# Nanobody variants against a SpoVG family protein

Target, a bacterial SpoVG family protein: MPSIACRHQPPKGGRLTSTSRTVTRATNAQAKRSITVTIKITPNDKGNPPGKLADAELHFAEGPLDGLKLIGFGIWERRSGSGRNVTFPARQYNVNGERRSFALLRPVVDVTAQNKLREMILEAFQEYEAQAAIAS

Starting nanobody, numbered sequentially along the chain: DVQLVESGGGLVQAGGSLRLSCAASGFTFGIYSMYWGRQAPGKGREWVSGIRRIDSSTAYAKSVKGRFTISRDNAKNTLYLQMNNLKPEDTALYYCARIISTRSKALYWGQGTQVTVSS

Predicted structure:
């Protein structure tokens, strides 16, 4: 059912500020550097799905993402032995019967940007494990 | 065999400082994250600080942040904890730790070094 619309003006302010904001483009890279992120680990104590060690979330505290979190990271034990893998939040699809994933968080320029985040998440998990092991 | 040997503990007055050392042997020191834990008499163990293998970034428990500084010297296979502005609540057995494996929650621990802070 459509809500009864109030007869209000468009958002106040209109647009405002100057239309020539060249500074806006220059600040995008600096805004990314200003984003503070904490990583929250939730262990997979139930063992389902098998091989998943934990879920991870990014919690944002600054900038336009302040108060938001990005969910859907997984921390997995590698099937081949020691070591761990991080899966990103992703769309799932099949190609010729083979499951594939398309990560939703992708590099803009530096193709290694995902690796830096992956390592931060793995380090947060190792720290979580050490904290749990130390605590009685 | 992995060995971790802590030293540098002792008796100190509140407001004082101590520097703890953890001498490591039996493994490639520089490729492991290292941690300090402590246990006060009659209490459970508490994580105090960690230093990460990837970029040597550090983390601290809220109760010690701003007062304690973790560091490492990979050439000497030694982990340090500089403790400043010590409080009676910091009285504990302090030990360094390393994970056993990336799959296990188990740790190698040292025997610990006693820190006692008098009022």
């Amino acid at each position: 059912m459509p809500s009864i619309a109030c007869r209000h003006q468009p958002p106040k302010g209109g647009r405002l500020t100057s239309t020539s904001r060249t500074v806006t483009r220059a600040t995008n890279a600096q805004a990314k550097r200003s984003i503070t992120v904490t990583i929250k680990i939730t262990p997979n104590d139930k063992g389902n799905p098998p091989g998943k060690l934990a879920d991870a979330e990014l919690h944002f505290a600054e900038g336009p993402l302040d108060g938001l979190k990005l969910i859907g990271f997984g921390i997995w034990e590698r099937r081949s032995g020691s070591g761990r893998n991080v899966t990103f939040p992703a769309r799932q699809y099949n190609v010729n019967g083979e499951r594939r994933s398309f990560a939703l968080l992708r590099p803009v320029v530096d193709v290694t940007a995902q690796n830096k985040l992956r390592e931060m998440i793995l380090e947060a998990f190792q720290e979580y494990e050490a904290q749990a092991a130390i605590a009685s | 065999d992995v060995q971790l040997v802590e030293s540098g503990g002792g008796l100190v007055q509140a407001g004082g400082s101590l520097r703890l050392s953890c001498a490591a042997s039996g493994f490639t020191f520089g490729i492991y994250s290292m941690y300090w834990g402590r246990q006060a008499p009659g209490k459970g163990r508490e994580w105090v600080s960690g230093i990460r293998r990837i970029d040597s970034s550090t983390a601290y428990a809220k109760s010690v942040k701003g007062r304690f500084t973790i560091s490492r010297d990979n050439a000497k296979n030694t982990l340090y904890l500089q403790m400043n502005n010590l409080k009676p609540e910091d009285t504990a057995l302090y030990y360094c730790a390393r994970i056993i494996s990336t799959r296990s929650k188990a740790l190698y621990w040292g025997q610990g070094t006693q820190v006692t802070v008098s009022s």

All structures and binding outcomes here come from computation, not measurement.

## The CDR loops and the target's acidic residues

Step 1 puts aspartate in place of Arg52 in CDR2 and leucine in place of Lys105 in CDR3, giving a poorer predicted binder. Arg52 had packed against target Glu123 and formed a salt bridge with Glu127, while Lys105 only grazed the target. The variant has no reliable pose, so repulsion between aspartate and those glutamates is only an inference.

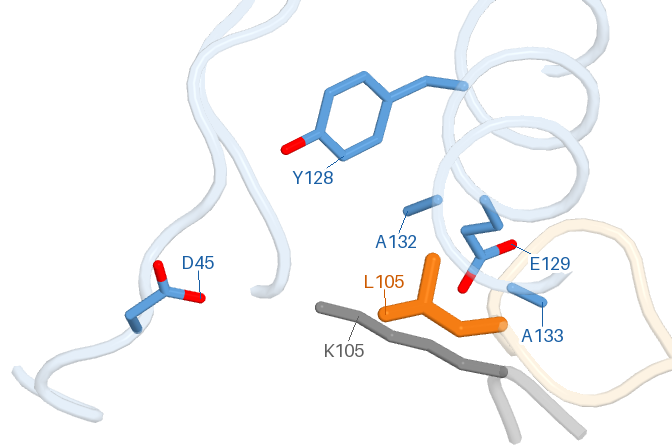
Leucine (orange) in place of Lys105 (gray), overlaid on the earlier pose near target Glu129 and Ala133 (blue). Here and below, any dashes link polar atoms that lie close in one sampled model; the discussion ignores those that don't recur across predictions.

Step 2, with asparagine in place of Arg52 and serine in place of Arg103 in CDR3, is a comparable predicted binder, and the parent sequence stays. Salt bridges to target Glu127 and Glu77 disappear, though Asn52 still rests against target Glu123. Binder Arg53 gains a salt bridge to that glutamate, which may compensate.

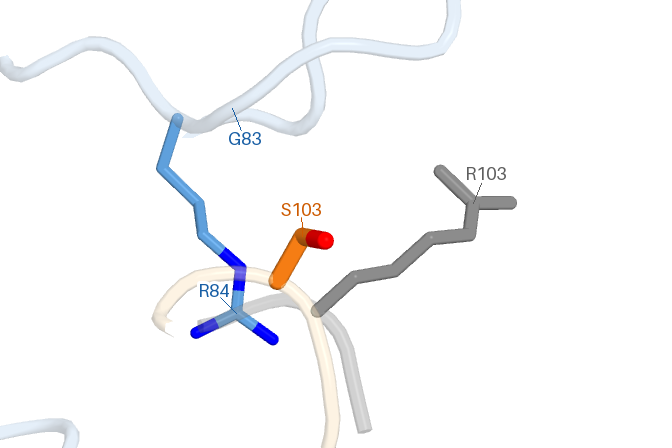
Serine in place of Arg103 near target Gly83 and Arg84, with the old binder overlaid on the new pose.

Step 3 tries histidine in place of Ser33 in CDR1 and leucine in place of Ile99 in CDR3. It is a poorer predicted binder. Both original residues meet target Gln126, serine by a hydrogen bond and isoleucine by packing. Histidine may crowd this spot, but the new pose is uncertain.

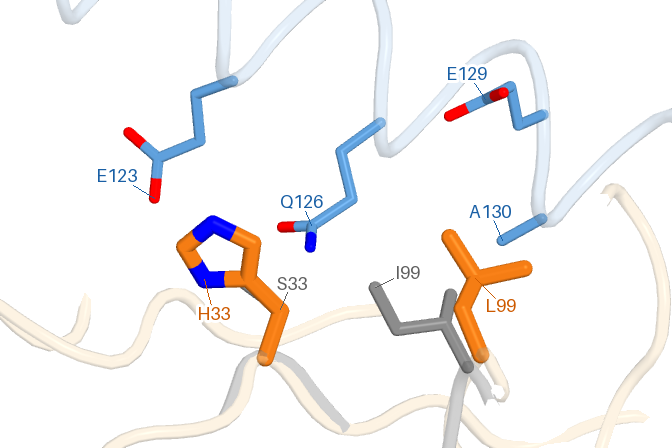
Histidine in place of Ser33 and leucine in place of Ile99, overlaid on the earlier pose near target Gln126.

With methionine in place of Tyr35 in CDR1 and histidine in place of Arg103, step 4 is a poorer predicted binder. It removes a ring that lay against target Ala130 and the charge paired with target Glu77. No dependable pose shows what replaces them.

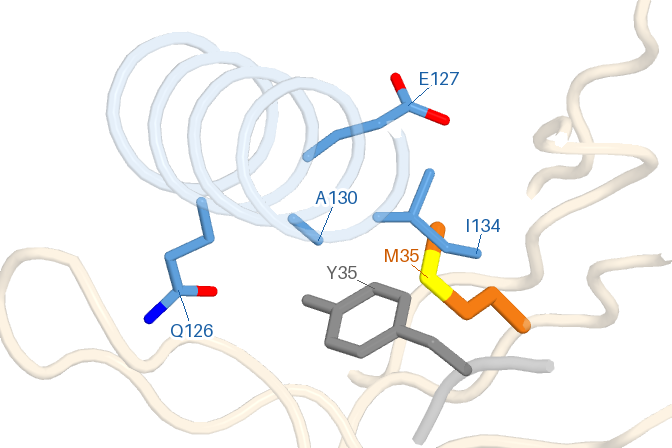
Methionine in place of Tyr35, near target Glu127 and Ala130.

Step 5 combines aspartate in place of Ser33 with leucine in place of Arg53 in CDR2, and is a poorer predicted binder. Arg53 had only brushed target Glu123 and Gln126. The new contacts are unresolved, but both substitutions make the binder more negative, which plausibly suits this acidic surface badly.

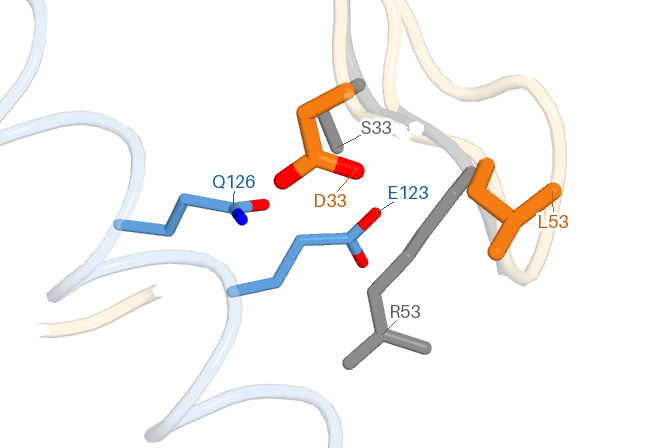
Aspartate in place of Ser33 and leucine in place of Arg53, overlaid on the earlier pose near target Glu123 and Gln126.

In step 6, phenylalanine in place of Tyr35 and threonine in place of Arg52 make a poorer predicted binder. Phenylalanine keeps the ring that met target Ala130, whereas threonine cannot form a salt bridge with target Glu127. The pose is uncertain, and either substitution could be responsible.

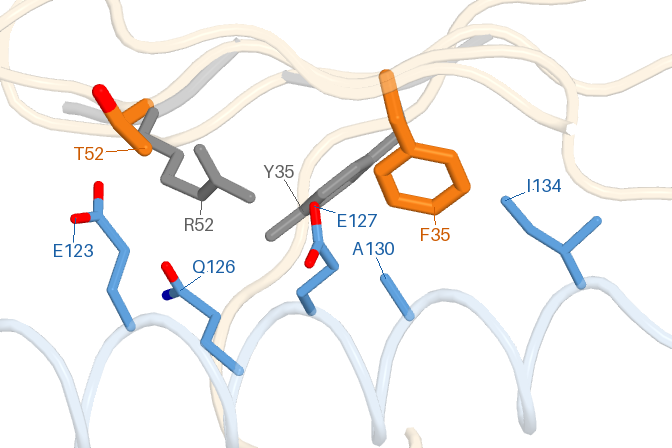
Phenylalanine in place of Tyr35 and threonine in place of Arg52, overlaid on the earlier pose near target Glu127 and Ala130.

Step 7 has threonine in place of Ser33 and asparagine in place of Ile54 in CDR2. The result is a poorer predicted binder. Ile54 had lain against target Glu119 and Glu123. A polar amide may replace that packing poorly, although the variant cannot be placed reliably.

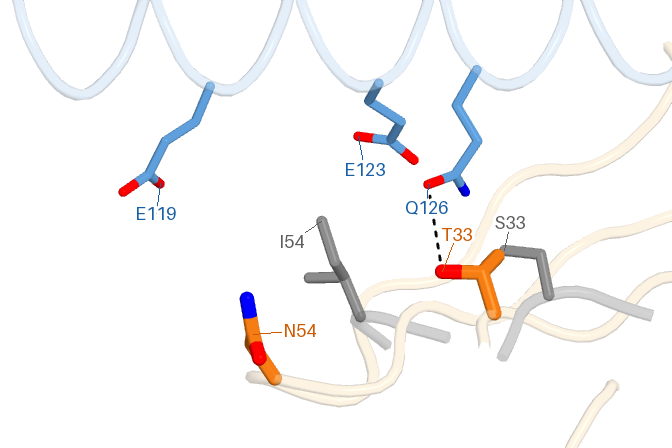
Threonine in place of Ser33 and asparagine in place of Ile54, near target Glu119, Glu123 and Gln126.

Step 8 puts proline in place of Ser33 and leucine in place of Arg103, giving a better predicted binder. Proline gives up the hydrogen bond to target Gln126 and makes only light contact. Leucine trades the salt bridge with target Glu77 for packing against the target loop at Ser82 and Gly83. The pose shifts, and binder Ile54 reaches target Met120. Packing may outweigh the lost polar contacts, though neither substitution is tested alone. Both enter the parent sequence.

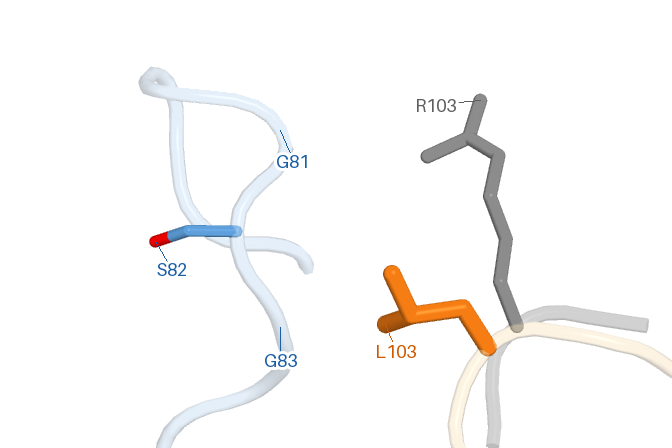
Leucine in place of Arg103 near target Gly81, Ser82 and Gly83, with the old binder overlaid on the new pose.

## CDR2 and CDR3 along the helical face

Step 9, with phenylalanine in place of Arg52 and alanine in place of Ser57, both in CDR2, is a far poorer predicted binder. Ser57 had no persistent contact, while Arg52 paired with target Glu127. A bulky nonpolar ring may fit badly among glutamates, but no trustworthy pose confirms this.

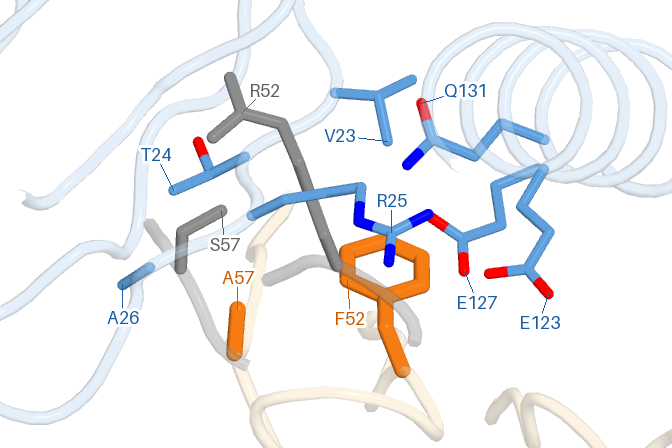
Phenylalanine in place of Arg52 and alanine in place of Ser57, with target Glu123, Glu127 and Gln131.

Methionine in place of Lys105 and tyrosine in place of Ala106, both in CDR3, make step 10 a much poorer predicted binder. In the parent sequence, Lys105 now leans on target Glu129, and Ala106 has no lasting contact. Lost charge or added bulk could matter; the variant's pose is unresolved.

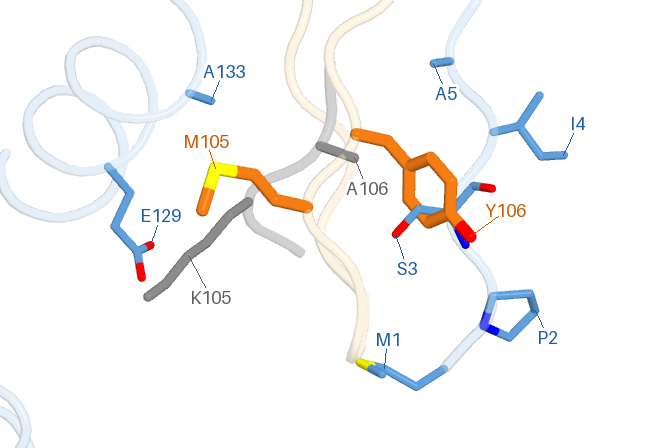
Methionine in place of Lys105 and tyrosine in place of Ala106, overlaid on the earlier pose near target Glu129 and Ala133.

Step 11 tries phenylalanine in place of Ile99 and lysine in place of Ile100 in CDR3. It is a better predicted binder. Where Ile99 met only target Gln126, the ring also covers Glu129, Ala130 and Ala133. Binder position 100 has no stable contact before or after.

As the pose shifts, binder Arg53 forms a salt bridge with target Glu123, and framework residues Trp47 and Tyr95 reach target Ala130 and Ile134, respectively. The small alanines plausibly leave room for a broad ring, though lysine may contribute too. Both substitutions are carried forward.

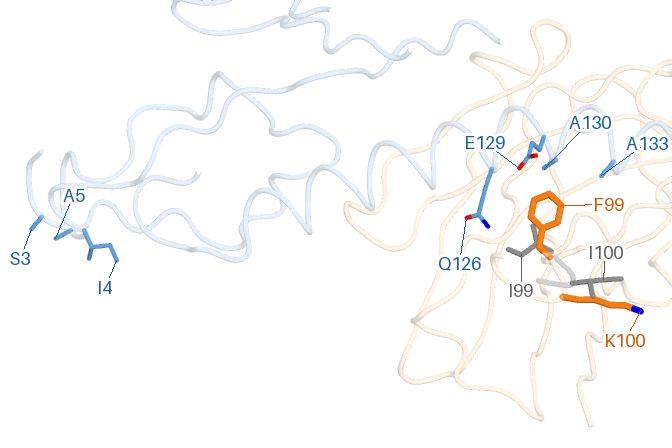
Phenylalanine in place of Ile99 and lysine in place of Ile100, with target Gln126, Glu129, Ala130 and Ala133.

## Around target Glu119 and Glu123

In step 12, serine in place of Arg52 and glycine in place of Arg53 yield a far poorer predicted binder. Between them, the arginines had formed salt bridges with target Glu119, Glu123 and Glu127. Ser52 and the Gly53 backbone offer only hydrogen bonds to target Glu123, and binder Ile54 loses its backbone bond to that residue. Lost charge pairing is a likely cause.

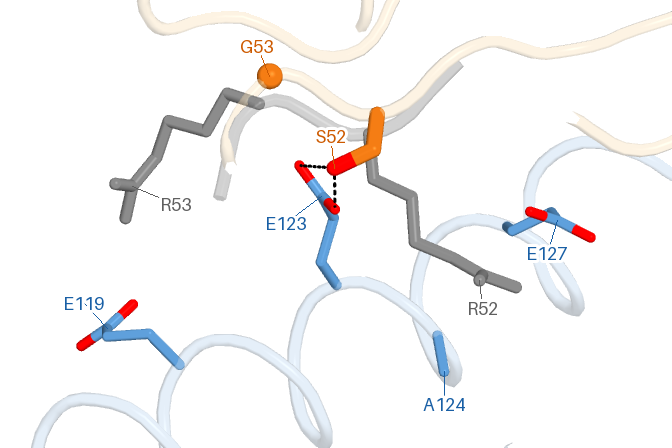
Serine in place of Arg52 and glycine in place of Arg53, near target Glu119, Glu123 and Glu127.

Step 13 combines tyrosine in place of Arg53 with glutamine in place of Leu103, and is a poorer predicted binder. Tyrosine keeps the packing and backbone bond to target Glu123, but a hydrogen bond to target Glu119 replaces the salt bridges. Glutamine still lies against target Gly83 and adds a bond to its backbone, while binder Trp47 loses contact with target Glu127. The neutral hydrogen bonds apparently do not repay these losses.

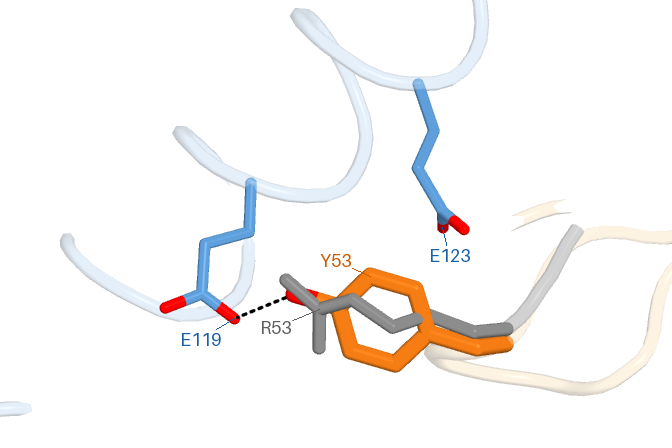
Tyrosine in place of Arg53, near target Glu119 and Glu123.

With leucine in place of Ile54 and lysine in place of Ser101 in CDR3, step 14 is a poorer predicted binder. Leucine retains the contacts with target Glu119, Met120 and Glu123, and lysine, like serine, only skims target Gln126. Binder Leu103 gains packing against target Arg84, while binder Trp47 leaves target Glu127. These small changes do not clearly explain the result.

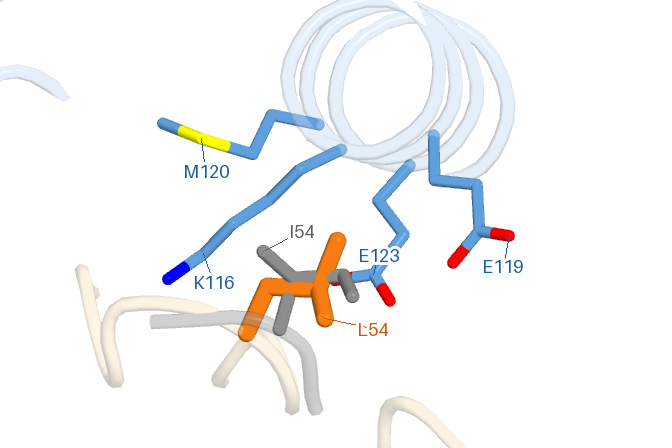
Leucine in place of Ile54, near target Glu119, Met120 and Glu123.

## The rim of the interface

Step 15 puts arginine in place of Ser56 and aspartate in place of Ser57 in CDR2, giving a poorer predicted binder. Neither serine held a steady contact. Arg56 makes none either, and Asp57 merely brushes target Ile35. Binder Trp47 again loses its packing against target Glu127, a possible indirect cost.

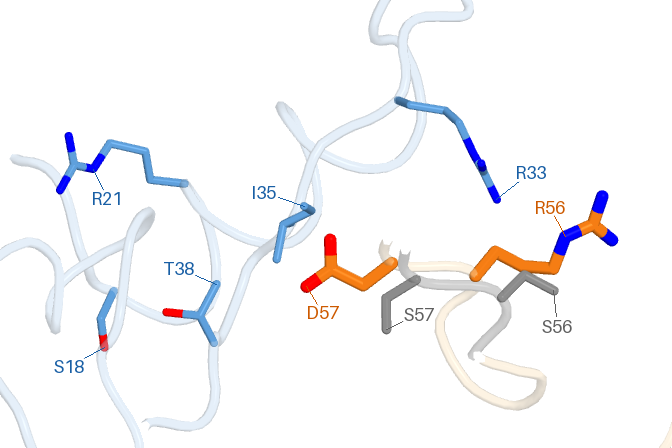
Arginine in place of Ser56 and aspartate in place of Ser57, with target Arg33 and Ile35.

Step 16 has valine in place of Phe29 in CDR1 and alanine in place of Ser57. It is a better predicted binder, and both substitutions are kept. Neither position touches the target consistently before or after, and binder Arg52 loses its salt bridge to target Glu127, so the contacts do not explain the gain. Ala57 also appears in step 9, which suggests that Phe52 is the liability there, although the parent sequences differ.

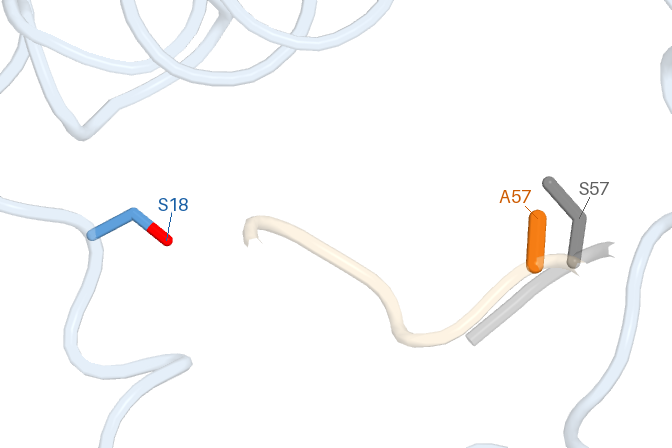
Alanine in place of Ser57, with target Ser18.

## The whole interface

The best design overall is that of step 16, carrying Val29, Pro33, Ala57, Phe99, Lys100 and Leu103. It is a far better predicted binder than the start, and its interface is modelled with moderate confidence.

Its sequence: DVQLVESGGGLVQAGGSLRLSCAASGFTVGIYPMYWGRQAPGKGREWVSGIRRIDSATAYAKSVKGRFTISRDNAKNTLYLQMNNLKPEDTALYYCARFKSTLSKALYWGQGTQVTVSS

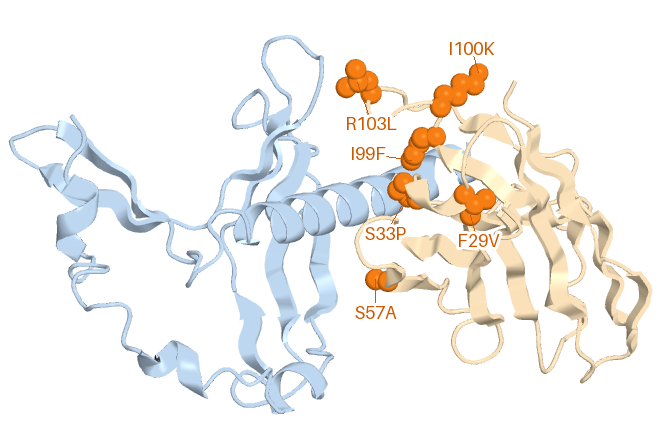
The whole complex, with the target pale blue, the binder pale orange and side chains that differ from the start as orange spheres.

The predictions favor a binder that matches both the acidic and the nonpolar parts of the target's helical face. At the acidic part, they favor arginine at binder position 53 to pair with target Glu119 and Glu123, and isoleucine at 54 to pack against those residues and Met120. Arginine also suits binder position 52, although its salt bridge appears dispensable and asparagine is tolerated in one pairing.

Toward target Ala130, Ala133 and Ile134, the preference is for aromatic and hydrophobic side chains: binder Phe99, Tyr35 and Leu107, supported by framework Trp47, Tyr95 and Trp109. Proline at binder position 33 and leucine at 103, the latter against the target's Ser82 loop, are favored as a pair.

Because every step pairs substitutions, the cautions are tentative. The predictions argue against adding acidic residues opposite the target's glutamates, removing both CDR2 arginines, making binder position 54 polar, or placing bulky rings at binder positions 52 and 106.